# Replacements in a nanobody against a Pseudomonas DUF3077 protein

The target is a DUF3077 domain-containing protein from Pseudomonas.

Target sequence: MYSQPRHYPPGASKRFALEQNQRLFDKAFALQHAAYEMLERSDLDAETFSHYQALKTKAHNQAREAIEHLQLVDRDIA

Starting nanobody, numbered sequentially along the chain: QVQLVESGGGLVQAGGSLRLSCTASGRTSSLYAMAWFRQAPGKERDRVSAIEFIPPGTWYHDSVKGRFTISRDNAKNTVYLQMNSLKPEDTAVYYCAASESVDIFRESDYDYWGQGTQVTVSS

The two are predicted to dock like this:
């Protein structure tokens, strides 16, 4: 299903692809939320700040993957 | 090659509200975040709020949480700062900034800056 670009048939297959895309975005949002929680700690040290930066980078990369997936889904809509 | 233009500043009584706007033009597709900073006379410039685009997210300085709201209109390449319950200590020049970096923590993470708009809150 996710190995190569494909034409999605209309209806239920398209809805499934959009639901999977939403799960990809939800992962990115959870990572960004975790990053913000790291910054709100009162005892922020260098290691914790590095963990924050790693989470921010992961959130960004996950969101870019979700956007690329959505573009493939939207191409099949047109 | 991004230009930022702020608007919406002015004089307002304590307890009042203002809405600042910042419109980005040029190669805006390279931007990952926009922010508002402010600088009061004789003070260092402070980060007030930021909005990240990918994924969407917002950040607020503790001194403005619950009073200020940052938002974005992607179609207009415009970021807003709704400022409610304004206090005399909010008096400052407010600057819009934009970043091509995923980090929004440091002032040096912002590549483009507007000329600023004055906000004055009278008691």
């Amino acid at each position: 299903m996710y190995s190569q670009p494909r034409h999605y048939p209309p209806g239920a297959s398209k809805r499934f692809a959009l639901e999977q895309n939403q799960r990809l975005f939800d992962k990115a949002f959870a990572l960004q939320h975790a990053a913000y929680e790291m910054l709100e700690r009162s005892d922020l040290d260098a290691e914790t700040f590095s963990h924050y930066q790693a989470l921010k980078t992961k959130a960004h990369n996950q969101a870019r993957e979700a956007i690329e997936h959505l573009q493939l889904v939207d191409r099949d809509i047109a | 090659q991004v230009q930022l233009v702020e608007s919406g500043g002015g004089l307002v009584q304590a307890g009042g509200s203002l809405r600042l706007s910042c419109t980005a033009s040029g190669r805006t597709s390279s931007l990952y975040a926009m922010a508002w900073f402010r600088q009061a006379p004789g003070k260092e410039r402070d980060r007030v709020s930021a909005i990240e685009f990918i994924p969407p997210g917002t950040w607020y300085h503790d001194s403005v949480k619950g009073r200020f709201t940052i938002s974005r209109d992607n179609a207009k390449n415009t970021v807003y700062l709704q400022m409610n319950s304004l206090k005399p200590e909010d008096t400052a020049v407010y600057y819009c900034a934009a970043s091509e970096s995923v980090d929004i923590f440091r002032e040096s993470d912002y590549d483009y800056w507007g000329q600023g708009t004055q906000v004055t809150v009278s008691s």

All structures and binding effects here are computed predictions, not laboratory measurements.

## P55Q

Q: The binder's Pro55, in CDR2, rests against target Ala28, Phe29, Gln32, Ala59 and Ala63, with a backbone hydrogen bond to Gln32. Does P55Q disrupt association?

A: Yes, association is predicted to suffer, and no reliable pose emerges. Flexible, polar glutamine probably suits this largely nonpolar patch less than a compact ring does.

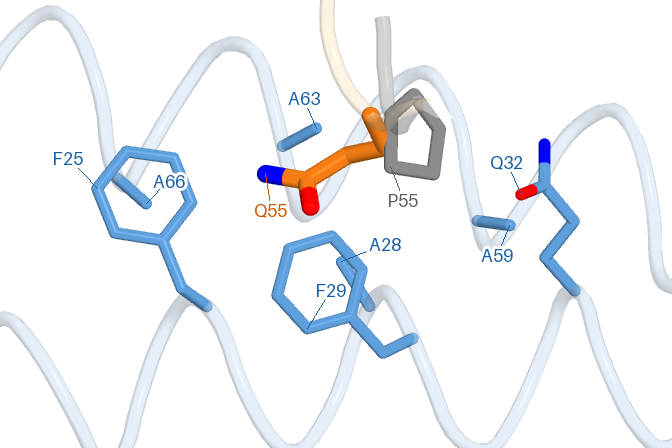
P55Q overlaid on the reference pose near target Phe29, Gln32 and Ala59, with the old side chain gray, the new one orange and target residues blue. Dashes in these pictures mark polar contacts in a single prediction; the description keeps to bonds found in a majority of the models.

## G57V

Q: The binder's Gly57, also in CDR2, grazes target Gln32 and Tyr36. What is G57V likely to do to binding?

A: Likely diminish it. The mutant's placement is uncertain, but branched valine may crowd the target or strain the loop.

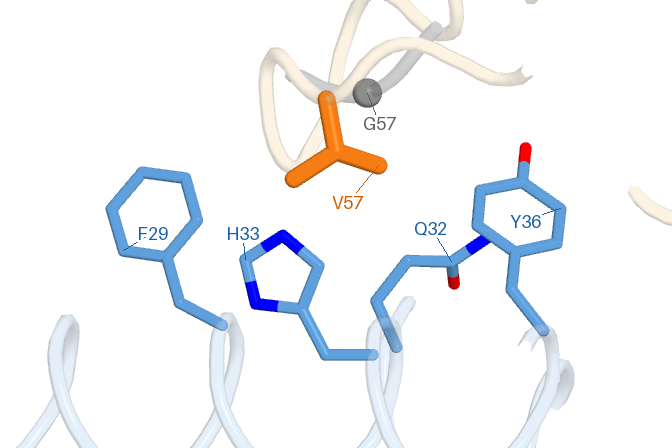
G57V beside target Gln32, His33 and Tyr36.

## P55T

Q: P55T puts threonine where the binder's proline meets target Phe29, Gln32 and the nearby alanines. How does its affinity compare with that of the reference, still the starting design?

A: It is predicted to fall short, with no dependable pose. Threonine is close to proline in size, so the ring's rigidity or nonpolar surface may be what matters.

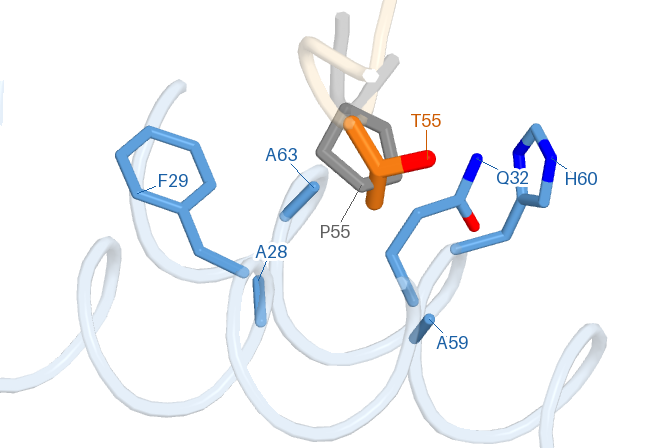
P55T among target Ala28, Phe29, Gln32 and Ala63.

## M34V and E52D

Q: The binder's Met34, in CDR1, has no lasting target contact. Its Glu52, in CDR2, hydrogen-bonds to target Gln32 and Tyr36 and forms a salt bridge with Lys56. How does M34V with E52D stack up against the reference?

A: Far ahead in predicted binding, so both replacements enter the reference. Asp52 keeps the Tyr36 bond and the salt bridge, and now rests against Gln32. Binder Trp59 gains contact with target Tyr36, binder Phe105 reaches target Leu44, and binder Ile104 adds a backbone hydrogen bond to target Tyr52. Binder Ile54 loses target Ile67.

The shorter acid may draw the binder closer, or Val34 may reposition the loops from within. Neither can be credited alone.

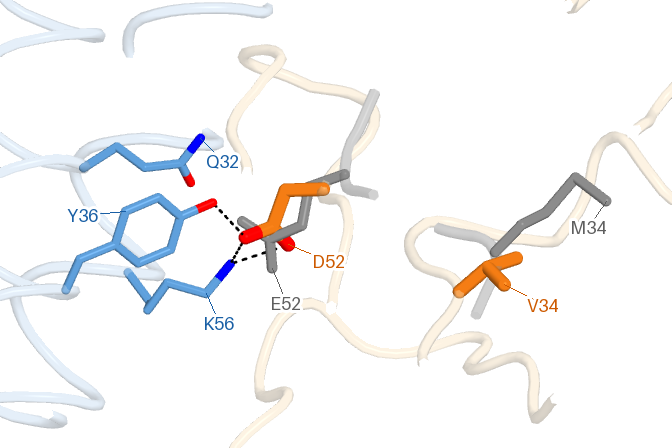
E52D and M34V, with target Gln32, Tyr36 and Lys56.

## P55Y

Q: Binder Pro55 still nestles among target Phe29, Gln32 and the alanines. Is P55Y likely to hurt the interaction?

A: Yes, it likely hurts a great deal. No convincing pose is found, and tyrosine is plausibly too large for the space.

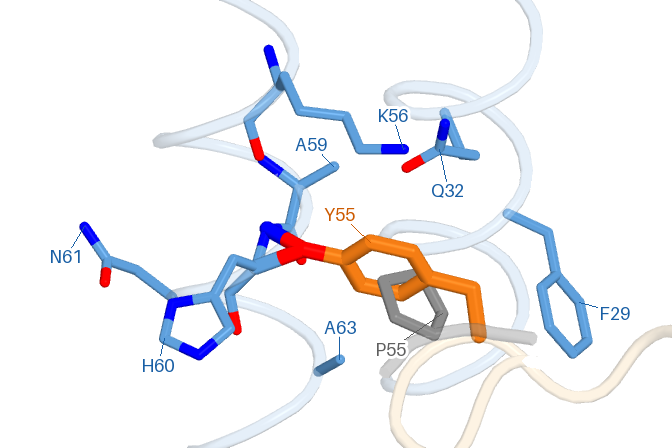
P55Y near target Phe29, Gln32 and His60.

## D52K

Q: Binder Asp52 touches target Gln32, bonds to Tyr36 and pairs with Lys56. Would D52K be preferred over the reference for engaging the target?

A: No, the reference is predicted to bind far better. The mutant's pose is unresolved, but a positive charge beside target Lys56 would presumably turn attraction into repulsion.

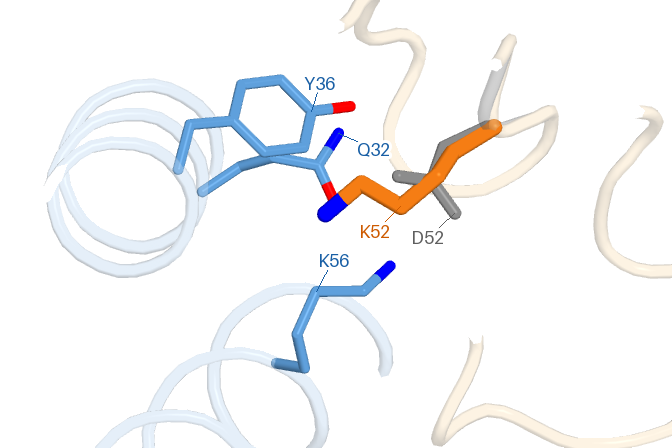
D52K overlaid on the reference pose, with target Gln32, Tyr36 and Lys56.

## P55E and G57Y

Q: Binder Pro55 occupies the patch by target Phe29, while binder Gly57 now has a backbone hydrogen bond to target Tyr36. Do P55E and G57Y together disrupt association?

A: Yes, severe disruption is predicted, leaving no clear pose. Burying a charge and enlarging the glycine could both contribute, though their effects cannot be separated.

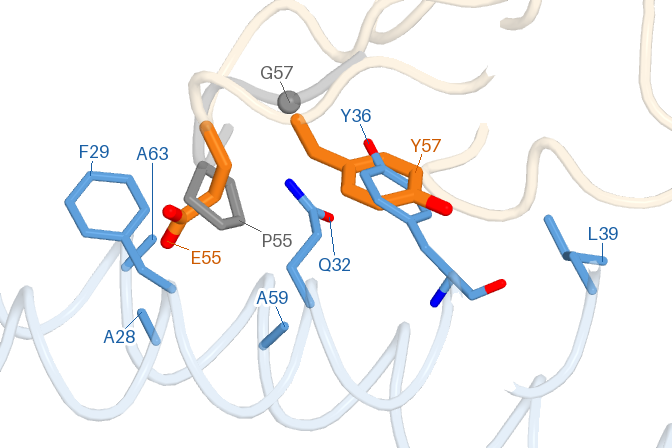
P55E and G57Y overlaid on the reference pose near target Phe29, Gln32 and Tyr36.

## F105S

Q: The binder's Phe105, in CDR3, lies against target Leu39, Leu44, Phe49 and Tyr52. What is F105S likely to do to binding?

A: Likely weaken it. Serine retains target Leu39 and Tyr52 but loses Leu44 and Phe49, suggesting that this hydrophobic cluster needs a large nonpolar partner.

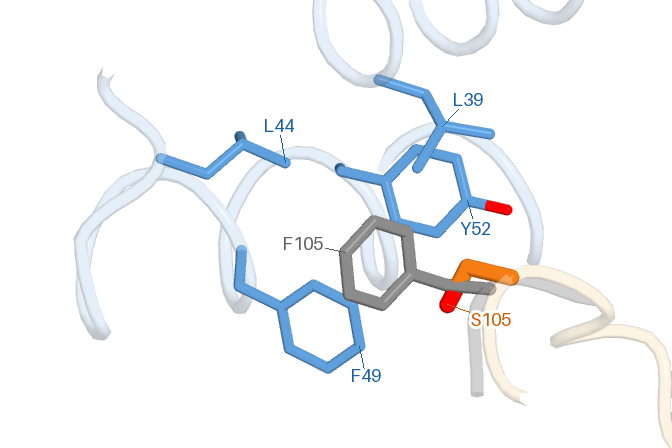
F105S with target Leu39, Leu44, Phe49 and Tyr52.

## F53W

Q: The binder's Phe53, in CDR2, makes no persistent contact with the target. How does F53W compare with the reference in affinity?

A: Its predicted affinity is lower. Tryptophan makes no lasting contact either, so the contacts do not explain the loss. The larger ring might disturb the loop's shape.

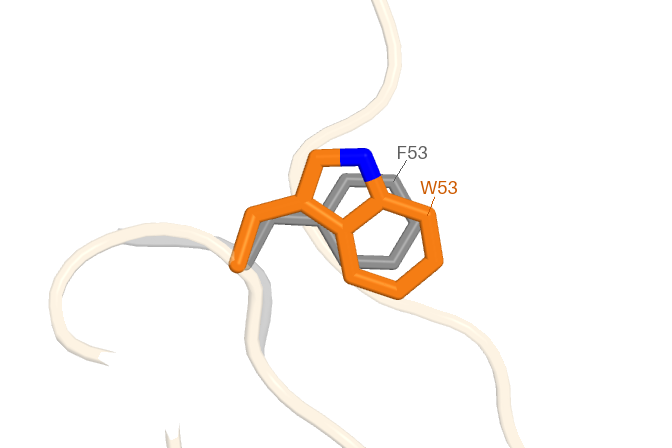
F53W, with no target residue close enough to draw.

## D52W

Q: D52W replaces the binder's acid beside target Gln32, Tyr36 and Lys56. How does this mutant stack up on binding?

A: Far behind the reference in the prediction, and without a trustworthy pose. Tryptophan cannot form the salt bridge and probably crowds this polar site.

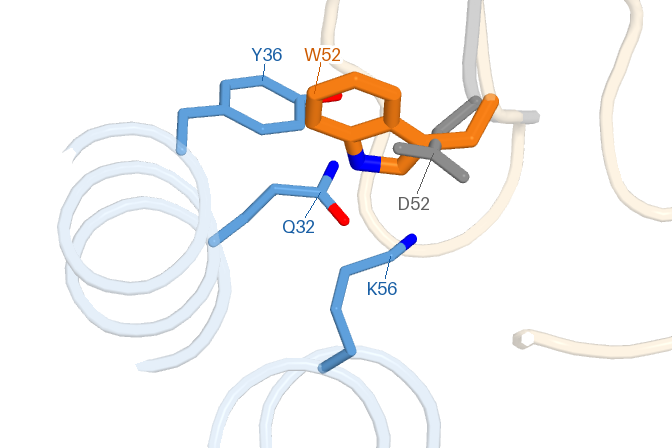
D52W overlaid on the reference pose beside target Gln32, Tyr36 and Lys56.

## D109S

Q: The binder's Asp109, in CDR3, has no stable contact with the target. Is D109S likely to hurt the interaction?

A: No, it is expected to help, and Ser109 joins the reference. Serine also stays off the target, and binder Asp103 loses its hydrogen bond to target Gln53. These contacts leave the gain unexplained, although altered charge or loop shape could contribute.

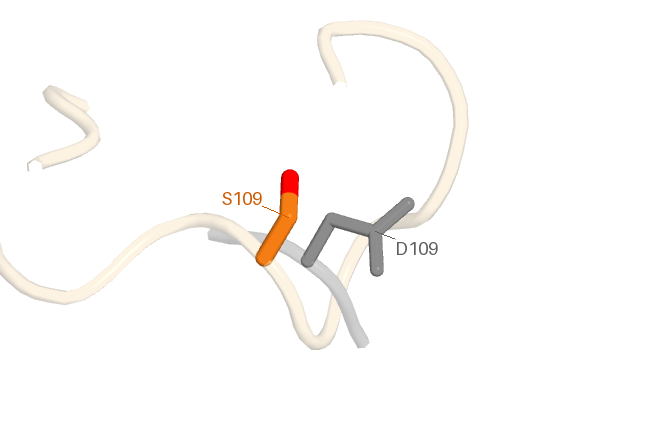
D109S, with no target residue near enough to show.

## I54F

Q: The binder's Ile54, in CDR2, touches target His60 and Ala63, with a backbone hydrogen bond to His60. Would I54F be preferred over the reference?

A: No, modelled binding strongly favors the reference. Phenylalanine touches the same residues and reaches target Arg64 and Ile67, but the hydrogen bond disappears. Its bulk may displace the backbone at a cost that the extra packing cannot repay.

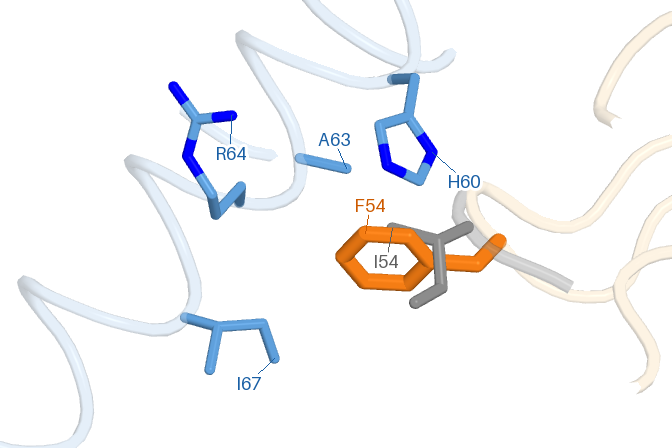
I54F with target His60, Ala63, Arg64 and Ile67.

## I54H and P55W

Q: Binder Ile54 and Pro55 both touch target Ala63 and make backbone hydrogen bonds to target His60 and Gln32, respectively. Do I54H and P55W together disrupt association?

A: Yes, predicted association drops sharply, and the binder cannot be placed reliably. Trp55 is a suspect, given the other proline replacements, but His54 may share the blame.

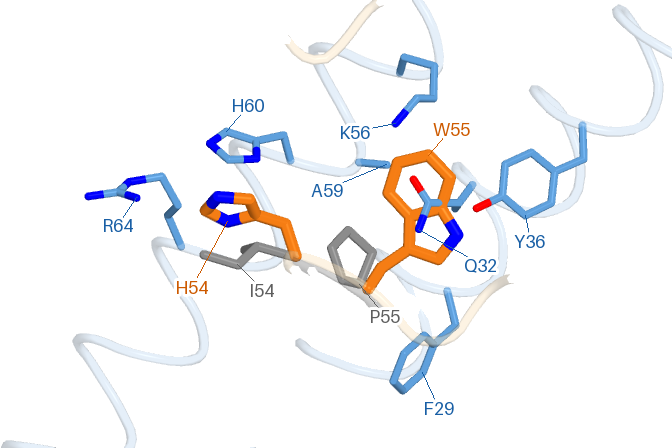
I54H and P55W overlaid on the reference pose near target Phe29, Gln32 and His60.

## Y32I

Q: The binder's Tyr32, in CDR1, leans on target His60. What is Y32I likely to do to binding?

A: Likely enhance it, and Ile32 is carried into the reference. It still touches target His60, so no new partner explains the gain. A smaller nonpolar side chain may simply fit more comfortably.

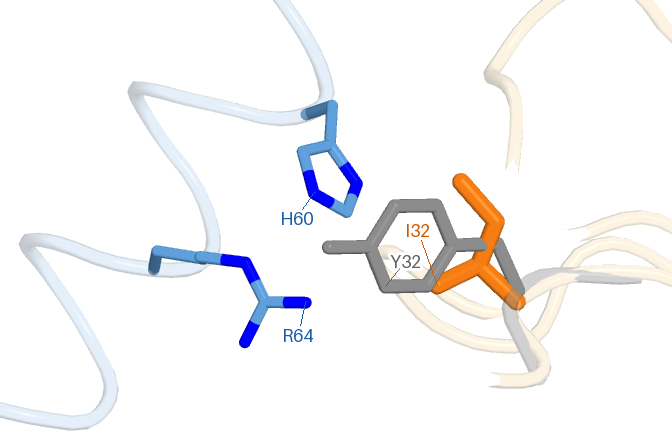
Y32I beside target His60 and Arg64.

## D103Y

Q: The binder's Asp103, in CDR3, now touches and hydrogen-bonds to target Tyr52. How does D103Y compare with the reference in affinity?

A: It is predicted to fall far short. Tyrosine gives up target Tyr52 and only brushes Thr57. Binder Val102 gains contact with target Thr57, while binder Ile104 loses target Tyr36. The lost bond and an apparent loop shift probably outweigh the new contact.

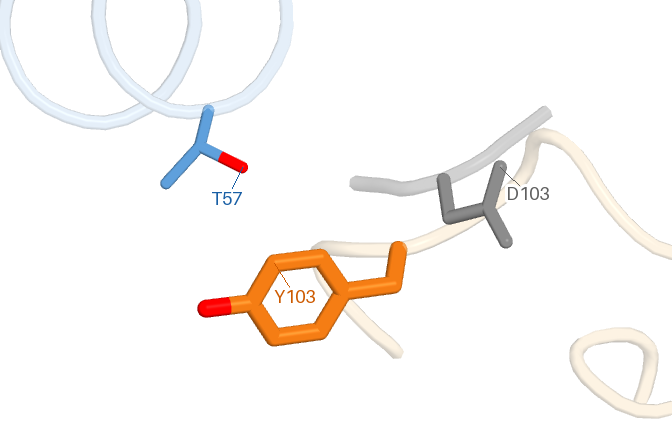
D103Y near target Thr57, with the reference binder overlaid on the mutant's pose.

## G57R

Q: In the current reference, binder Gly57 lightly touches target Gln32 and Tyr36. How does G57R stack up on binding?

A: Far behind, by prediction, with no settled pose. As with valine, the site may lack room for a side chain or need glycine's backbone freedom.

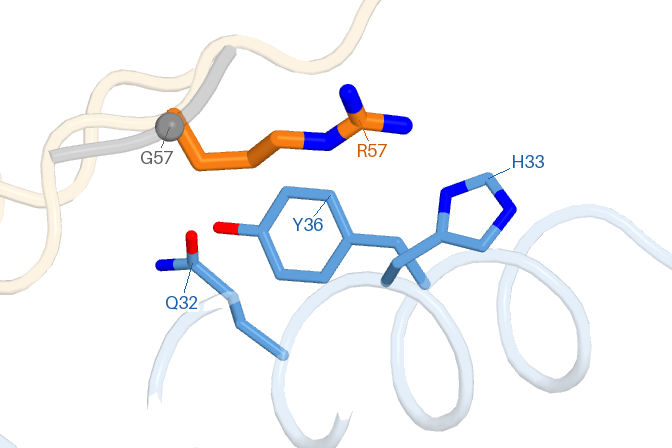
G57R beside target Gln32, His33 and Tyr36.

## The resulting design and what the target wants

The best design carries M34V, E52D, D109S and Y32I. It has a confidently modelled interface and is predicted to bind far better than the starting nanobody.

Final sequence: QVQLVESGGGLVQAGGSLRLSCTASGRTSSLIAVAWFRQAPGKERDRVSAIDFIPPGTWYHDSVKGRFTISRDNAKNTVYLQMNSLKPEDTAVYYCAASESVDIFRESSYDYWGQGTQVTVSS

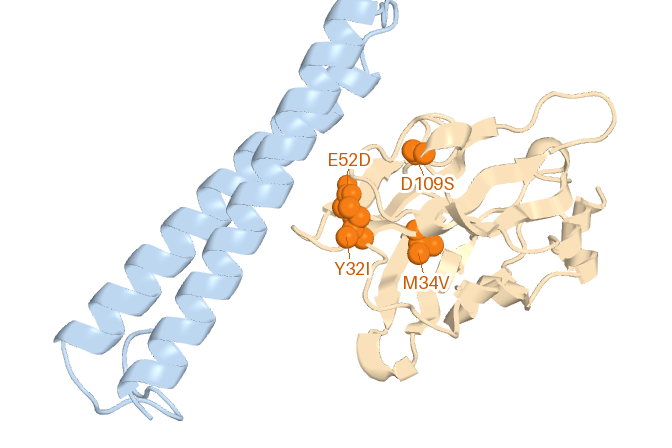
The whole final complex, with the target pale blue, the binder pale orange and the replaced side chains as orange spheres.

The predictions favor a compact CDR2 on the binder. Position 52 suits a short acid facing target Tyr36 and Lys56, though Asp52's advantage appears only alongside Val34. Binder Ile54 supplies moderate nonpolar bulk and a backbone bond at target His60, Pro55 fits the patch around target Phe29, and position 57 does best as glycine.

In CDR3, they favor a small hydrogen-bonding residue, Asp103, against target Tyr52, and a large hydrophobe, Phe105, against target Leu39, Leu44 and Phe49. Isoleucine is preferred to tyrosine at binder position 32, and serine to aspartate at 109.

The predictions argue against replacing the binder's Pro55 or Gly57, putting positive charge or bulk at 52, enlarging 53, 54 or 103 with bulky aromatics, and shrinking 105 to a small polar residue.